The surface to be covered here is an oily groove with a charged rim. Two helical stretches of the target, one from Met25 to Leu36 and one from Leu53 to Ala71, offer small and medium hydrophobic side chains such as Ile26, Ile32, Val57, Leu60 and Ala68. Among and around them sit polar and charged residues: Asp22, Gln33, Glu37, Gln50, Glu54, Thr65 and Arg67. A binder has to bury the greasy part without stranding the polar groups or bringing side chains that don't fit.

The target is a methyl-accepting transducer domain-containing protein, from a family best known for relaying signals in bacterial chemotaxis. The binder is a minibinder of 66 residues. Every structure described here is a model, and every gain, loss or tie is a computed estimate, not a laboratory measurement.

Target sequence: MRNMNVGVKVARQVRTAEHAIDQAMIEVCKLIQTALEGRLEARLAAEVGQTALEDIVTGLNRLATVRAAVAAGHAGLSTVADNHAIGWRLDGMSENKNILQASSSASSGVLHLAA

Starting binder sequence: SESDQEVAEKLAAAIGEILKALRKGEREKAREVKEKAIELAEKAAREGGSLSEVFESQKKVLKLLA

Computed backbone of the complex, before any changes:
């Protein structure tokens, strides 16, 4: 049975989730750009559609917050993988060179969870 | 220095602040926020992190505001 296969699958899925959020932010920015350009092209006053734009921008803000939360979860999952799968991932190699610094292997028990 | 996630949050907040300022007729405030946000977006995009494309997209939005 290959327990480090699970760790690889989780890491791959986290990266997929991060990428999807990044693409969502880009698409929301494109939506805002298209709306602003359309308002200018139609020669509409700046306040036309203002509430809708503010709602969309709130969505962009929340996507950025979601991205930060997923990044924090990514770091936490890396710590869990290190604490429980060190022997399993030796042949799979951790992609994160900072994992040893983020692991609880230090005598003080400090985890350095930065990326 | 700020993480890319912190920069993305700041830029999204700045876009919202500019829209609010424009709704209130506070054009000078909107311009000040815009200028600072564009500088931040340009610096962050140049540093080549995983969110560089997001920062370029946010910069394009900023340039269309005020």
């Amino acid at each position: 049975m290959r327990n480090m296969n699970v760790g690889v699958k989780v890491a791959r899925q986290v990266r997929t989730a991060e990428h999807a959020i990044d693409q969502a932010m880009i698409e929301v920015c494109k939506l805002i750009q298209t709306a602003l350009e359309g308002r200018l092209e139609a020669r509409l006053a700046a306040e036309v559609g203002q509430t809708a734009l503010e709602d969309i921008v709130t969505g962009l803000n929340r996507l950025a917050t979601v991205r930060a939360a997923v990044a924090a979860g990514h770091a936490g999952l890396s710590t869990v993988a290190d604490n429980h799968a060190i022997g399993w991932r030796l042949d799979g190699m951790s992609e994160n060179k900072n994992i040893l610094q983020a692991s609880s292997s230090a005598s003080s028990g400090v985890l350095h969870l930065a990326a | 220095s700020e993480s890319d996630q912190e920069v993305a949050e700041k830029l999204a907040a700045a876009i919202g602040e500019i829209l609010k300022a424009l709704r209130k007729g506070e054009r000078e405030k909107a311009r000040e926020v815009k200028e600072k946000a564009i500088e931040l977006a340009e610096k962050a995009a140049r540093e080549g992190g995983s969110l560089s494309e997001v920062f370029e997209s946010q910069k394009k939005v900023l340039k269309l505001l005020a």

In the starting model, two binder helices do most of the work. On helix 1, Gln5 and Glu9 face the target's Arg67, Ala68, Ala71, Ala64 and Thr65, with Glu9 hydrogen-bonding to Thr65. Further along, binder residues Ala12, Ile15 and Leu19 cover target residues Leu60, Asn61, Val57 and Leu53, and binder Arg23 forms a salt bridge with target Glu54. On helix 3, binder residues Glu53, Val54, Ser57, Lys60, Val61 and Leu64 line the side running from Asp22 to Glu37. Binder Leu51, in the loop before helix 3, sits by Asp22. Each round below changes the binder only and is compared with the baseline, the best design so far.

Round 1: L19V + V61I

This pair swaps one branched or oily side chain for another on each of the two main binder helices. Together the mutations are predicted to impair binding severely, and the baseline stays as it was. Binder Leu19 had lain against the target's Leu53, Glu54 and Val57, with its backbone hydrogen-bonded to Gln50. Val19 keeps that hydrogen bond but loses Val57. At the other site, Val61 had touched Cys29, Ile32 and Gln33, and Ile61 no longer reaches Gln33. Valine's smaller oily surface may be part of the problem, though the pair can't show which mutation costs more.

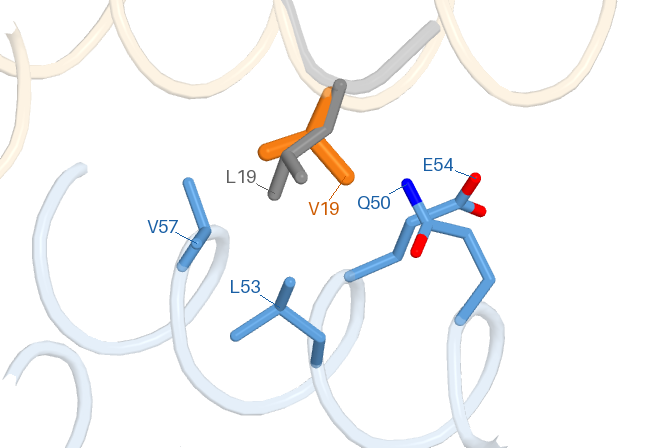
L19V in close-up, with the old side chain in gray, the new one in orange and target residues Gln50, Leu53, Glu54 and Val57 in blue. Here and below, any dashes link polar atoms that lie close in one sampled model; a bond that most other predictions lack is treated as absent in the text.

Round 2: Q5P + E9M

Both mutations fall on the first turns of binder helix 1 and remove polar side chains. The double mutant ranks better in the predictions and becomes the new baseline. Gln5 had spread over target residues Arg67, Ala68 and Ala71, while Pro5 touches only Ala68. Met9 stays against Ala64 and Thr65, as Glu9 did, but gives up the hydrogen bond to Thr65. Nearby, binder Leu51 picks up contact with Arg67. An oily methionine probably suits the alanine-lined surface better than a charged glutamate, but the two mutations arrive together and neither can be credited alone.

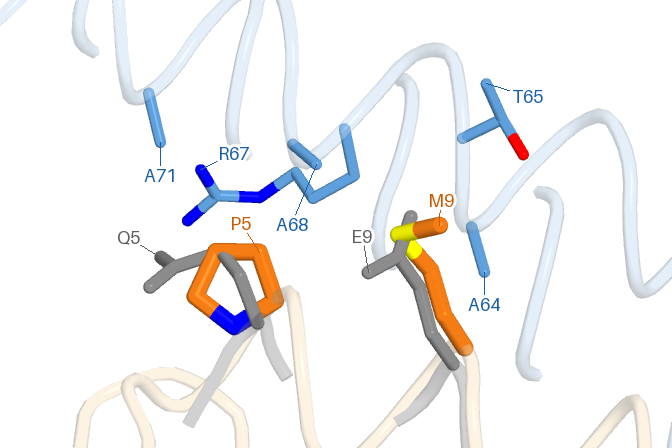
Q5P and E9M in close-up, with target residues Ala64, Thr65, Arg67, Ala68 and Ala71.

Round 3: P5K + L19G

Now the new proline is replaced by a long, positively charged lysine, and Leu19 is cut back to glycine. Binding is predicted to be impaired by a wide margin, so the baseline holds. In that baseline, binder Pro5 rests on target Ala68, and Leu19 covers Leu53, Glu54 and Val57 while its backbone bonds to Gln50. The model of the double mutant is too uncertain for any replacement contacts to be read from it. Glycine has no side chain to offer the oily patch, which likely hurts, but the share owed to Lys5 remains unknown.

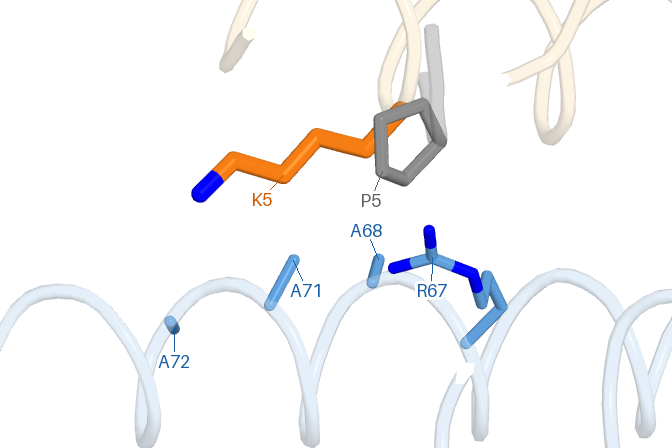
P5K in close-up, with target residues Arg67, Ala68, Ala71 and Ala72.

Round 4: L19A + E53I

Here Leu19 shrinks to alanine on binder helix 1, while Glu53, at the start of helix 3, turns from charged to oily. The combination ranks far worse in the predictions and is not carried forward. Ala19 keeps the backbone hydrogen bond to target Gln50 but loses the side-chain contacts with Leu53, Glu54 and Val57. Ile53 still lies against Ile26, just as Glu53 did, and binder Met9 gains a contact with Ala68. The lost oily surface at position 19 is a plausible cause, since the hydrogen bond survives, yet E53I can't be cleared of blame.

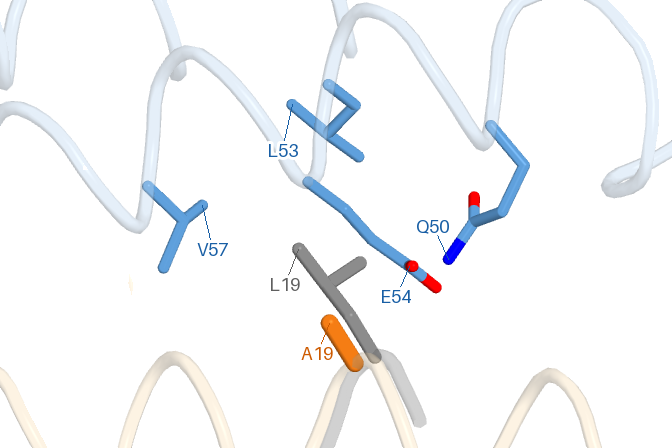
L19A in close-up, with target residues Gln50, Leu53, Glu54 and Val57.

Round 5: I15Y

A single mutation puts a large aromatic side chain in the middle of binder helix 1. It is predicted to diminish binding strongly, and the baseline remains in place. Ile15 had touched only Val57 on the target. Tyr15 keeps that contact and adds Leu60, and binder Gln58 newly meets Cys29, but binder Leu19 lets go of Val57. More contact, then, does not mean a better prediction. Tyrosine is bulkier than isoleucine and carries a polar hydroxyl, so it may simply be a poor fit for this oily spot.

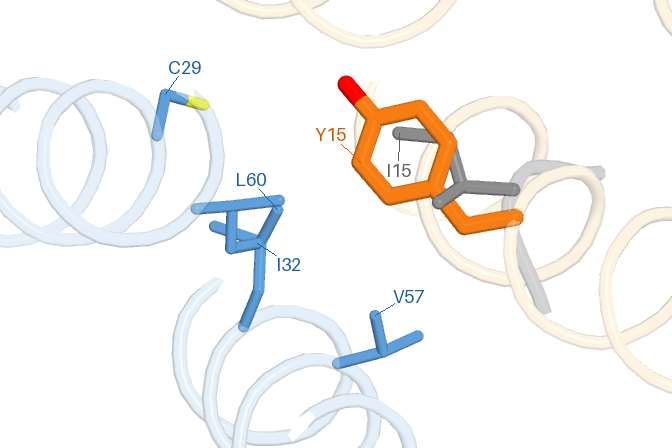
I15Y in close-up, with the old binder laid onto the new pose and target residues Cys29, Ile32, Val57 and Leu60.

Round 6: S57A

This mutation removes a hydroxyl from the middle of binder helix 3. Predicted binding stays about where it was, and the baseline keeps its serine. Ser57 sits against target Cys29, with its backbone hydrogen-bonded to Gln33. Ala57 retains both interactions and also touches Ile26. Because the hydrogen bond comes from the backbone, losing the side-chain hydroxyl need not disturb it, which probably explains the small effect.

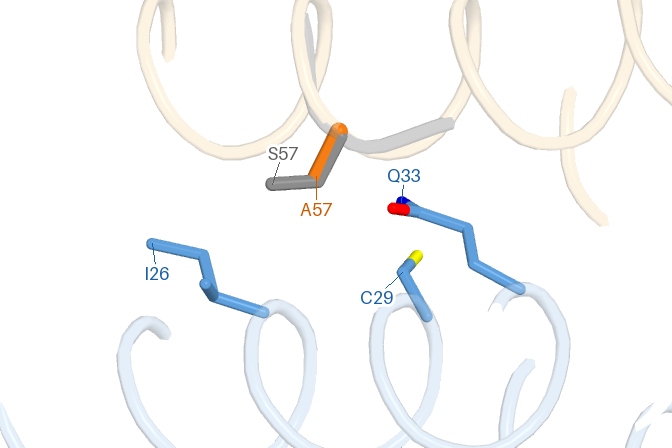
S57A in close-up, with target residues Ile26, Cys29 and Gln33.

Round 7: E53D

Glu53 is shortened to aspartate, which keeps the negative charge. The change is predicted to be neutral, and the baseline is unchanged. Glu53 had rested against target Ile26, and Asp53 makes only marginal contact with it. That weakening appears to cost little, perhaps because a charged side chain gains little from an oily neighbor in the first place.

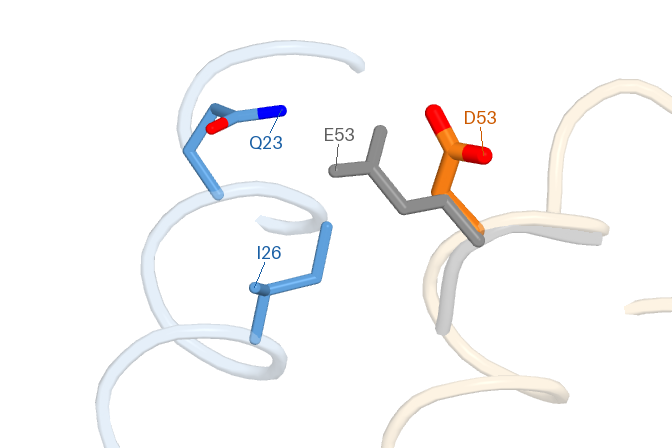
E53D in close-up, with target residues Gln23 and Ile26.

Round 8: L64V

Toward the end of binder helix 3, leucine gives way to the smaller valine. The models see no real difference in binding, so the baseline carries on with Leu64. That residue had touched Gln33, Leu36 and Glu37 on the target, and Val64 keeps the last two. Around it, binder Ser57 loses its backbone hydrogen bond to Gln33, and binder Val61 loses contact with the same residue. The contacts alone would suggest a penalty, and they don't explain why none is predicted.

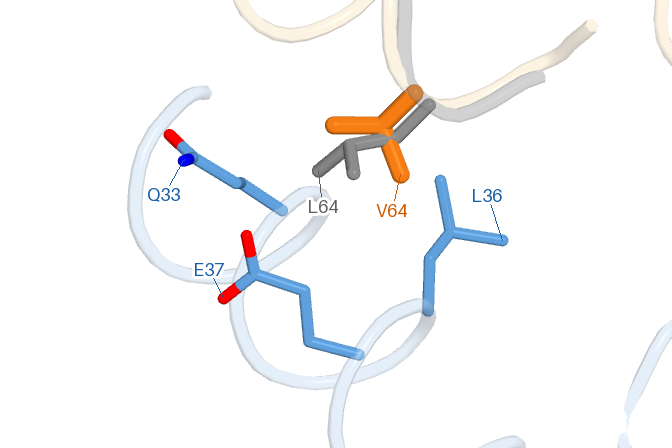
L64V in close-up, with target residues Gln33, Leu36 and Glu37.

Round 9: R23M

At the far end of binder helix 1, a positive charge is exchanged for a flexible, oily side chain. Binding is predicted to come out level with the baseline, which stays. Arg23 had touched target Gln50 and formed a salt bridge with Glu54. Met23 has no charge to pair with Glu54, and in the new model the binder settles in a somewhat different position, where Met23 meets His19 and Asp22 instead. Binder Leu19 loses its contact with Glu54. The new contacts may offset the lost salt bridge, though the shift makes that hard to judge.

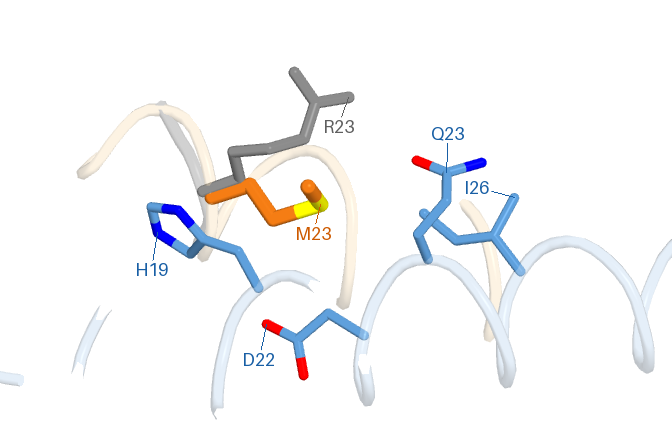
R23M in close-up, with the old binder laid onto the new pose and target residues His19, Asp22, Gln23 and Ile26.

Round 10: L51Q

In the loop leading into binder helix 3, an oily leucine becomes a polar glutamine. This single mutation is predicted to improve binding, and it joins the baseline. Leu51 had been lying against target residues Asp22 and Arg67, both charged. Gln51 keeps both contacts and adds a hydrogen bond to Asp22. On helix 1, binder Met9 also gains Ala68, and the backbones of binder Ala12 and Ala13 now hydrogen-bond to Asn61. A polar side chain likely suits this charged pair better than a greasy one.

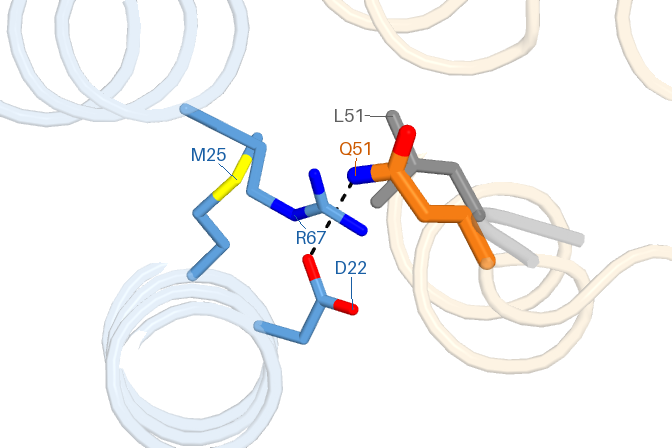
L51Q in close-up, with target residues Asp22, Met25 and Arg67.

Round 11: S50E + S57A

A negative charge enters the loop beside Gln51, and S57A returns, this time on the updated baseline. Together they are predicted to make next to no difference, and neither is kept. Ser50 was only at the margin of contact with target Asp22 and Arg67, and Glu50 has no lasting contact at all. Ala57 preserves what Ser57 had: Ile26, Cys29 and the backbone hydrogen bond to Gln33. Binder Arg23 gains contact with Glu54. With position 50 so loosely engaged, its charge probably matters little.

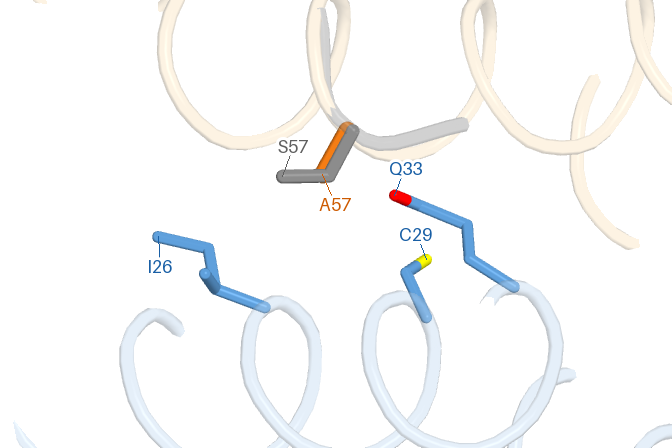
S57A in close-up, with target residues Ile26, Cys29 and Gln33.

Round 12: M9L + Q51L

One mutation trades methionine for leucine on binder helix 1, and the other restores the original leucine in the loop. The pair ranks worse in the predictions, leaving the baseline as it was. Leu9 holds on to target Ala64 and Thr65 but loses Ala68. Leu51 still touches Asp22, but its hydrogen bond there is gone, as is the contact with Arg67. Binder Arg23 gains Glu54. Losing a polar partner for Asp22 is a likely contributor, in keeping with round 10, while the effect of M9L stays unresolved.

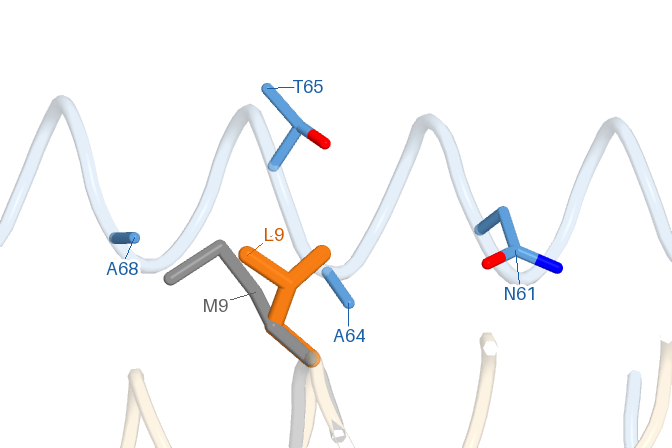
M9L in close-up, with target residues Asn61, Ala64, Thr65 and Ala68.

Round 13: V61F

Position 61 on binder helix 3 is tested by itself, with valine replaced by the much larger, aromatic phenylalanine. Predicted binding is greatly diminished, and the baseline keeps Val61. Valine had fitted against target residues Cys29, Ile32 and Gln33. With phenylalanine, the modelled complex is no longer reliable enough to say what the new side chain touches. Size is the likeliest culprit, since both side chains are oily.

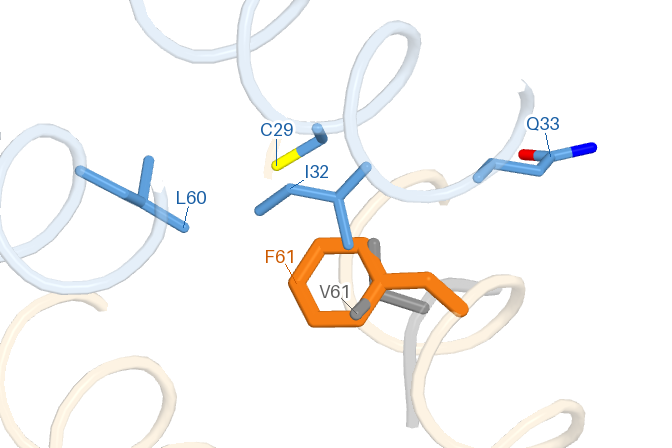
V61F in close-up, with target residues Cys29, Ile32, Gln33 and Leu60.

Round 14: S52T

Serine becomes threonine at the start of binder helix 3, adding a methyl group and keeping the hydroxyl. It ranks level with the baseline, which does not change. Neither side chain has a stable contact with the target, so the mutation has little at the interface to alter.

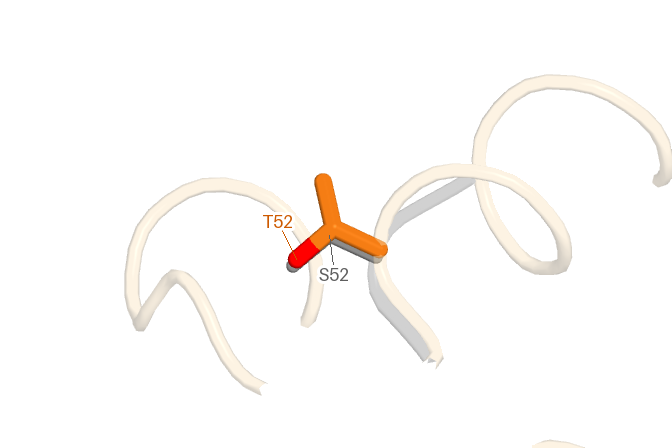
S52T in close-up, with no target residue near enough to be drawn.

Round 15: E47K

This mutation reverses a charge on binder helix 2, from negative glutamate to positive lysine. No meaningful change in binding is predicted, and the baseline stands. Neither Glu47 nor Lys47 holds a steady contact with the target. The one recorded difference is elsewhere, where binder Arg23 gains contact with target Glu54. Distance from the interface probably mutes the charge swap.

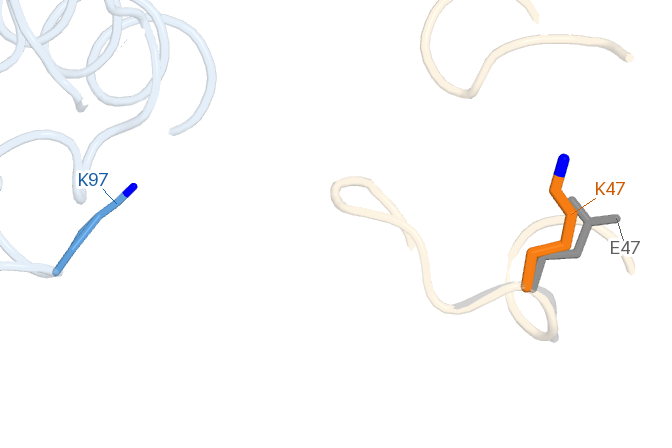
E47K in close-up, with target residue Lys97.

Round 16: E35D

Also on binder helix 2, glutamate is shortened to aspartate with its charge intact. The prediction is again a tie, and the baseline keeps Glu35. Neither version touches the target steadily, so a small change in length has no obvious route to affect binding.

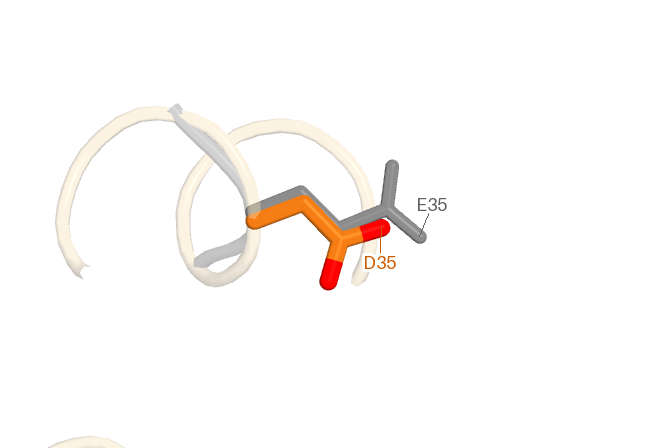
E35D in close-up, with no target residue near enough to be drawn.

Round 17: A8L + L19M

The last pair enlarges Ala8 on binder helix 1 and replaces Leu19 with methionine, a similarly oily but more flexible side chain. Together they are predicted to impair binding, and the baseline is retained. Ala8 had been at the edge of contact with target Met25 and Ala64, whereas Leu8 lies against Met25 and Arg67. Met19 still covers Leu53, Glu54 and Val57, but its backbone hydrogen bond to Gln50 is lost. The binder also moves, and binder Gln51 loses Arg67. The bulkier Leu8 may be crowding the interface, but these data can't separate it from L19M.

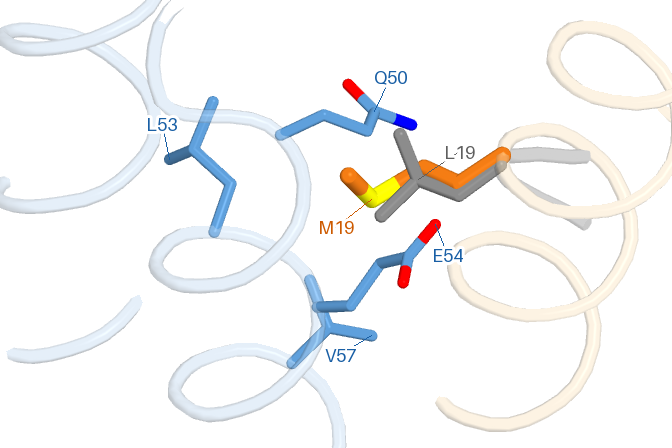
L19M in close-up, with target residues Gln50, Leu53, Glu54 and Val57.

The best design

The best design overall is the baseline set in round 10: the starting binder plus Q5P, E9M and L51Q. It is predicted to bind far better than the start, and its modelled interface is confident.

Final binder sequence: SESDPEVAMKLAAAIGEILKALRKGEREKAREVKEKAIELAEKAAREGGSQSEVFESQKKVLKLLA

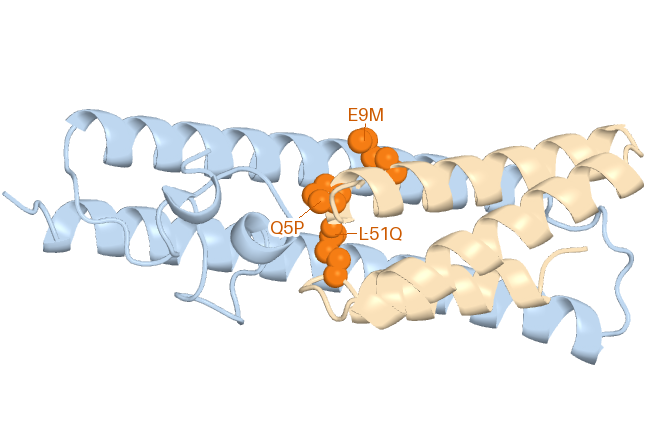
The whole final complex, with the target in pale blue, the binder in pale orange and the side chains that differ from the start as orange spheres.

What this target wants from a binder

The predictions favor a binder with a well-fitted oily core and polar groups placed at the charged rim. Binder position 19 looks central. Leucine there covers Leu53, Glu54 and Val57 while its backbone bonds to Gln50, and every design with valine, glycine, alanine or methionine instead ranks lower. Each of those came with a second mutation, so the case for leucine is strong but not isolated.

Positions 15 and 61 favor medium-sized, branched side chains: isoleucine facing Val57, and valine facing Cys29, Ile32 and Gln33. Large aromatics are best avoided at both, as tyrosine at 15 and phenylalanine at 61 each do great predicted harm alone. Isoleucine at 61 was tried only alongside L19V, so it remains an open question.

At position 51, the predictions favor a polar side chain that can hydrogen-bond to Asp22 near Arg67. Glutamine beats leucine there in a direct comparison. Proline at 5 and methionine at 9 work as a pair beside Ala64, Thr65 and Ala68, but their separate contributions are unknown.

Other positions are more forgiving. Alanine at 57, aspartate at 53 and valine at 64 are all predicted to be tolerated, as is methionine at 23 despite the lost salt bridge with Glu54. The changes tried at 35, 47 and 52, which lack steady target contact, make little predicted difference. The broader lesson is to judge fit and chemistry together, because a mutation can add contacts and still be predicted to weaken the complex.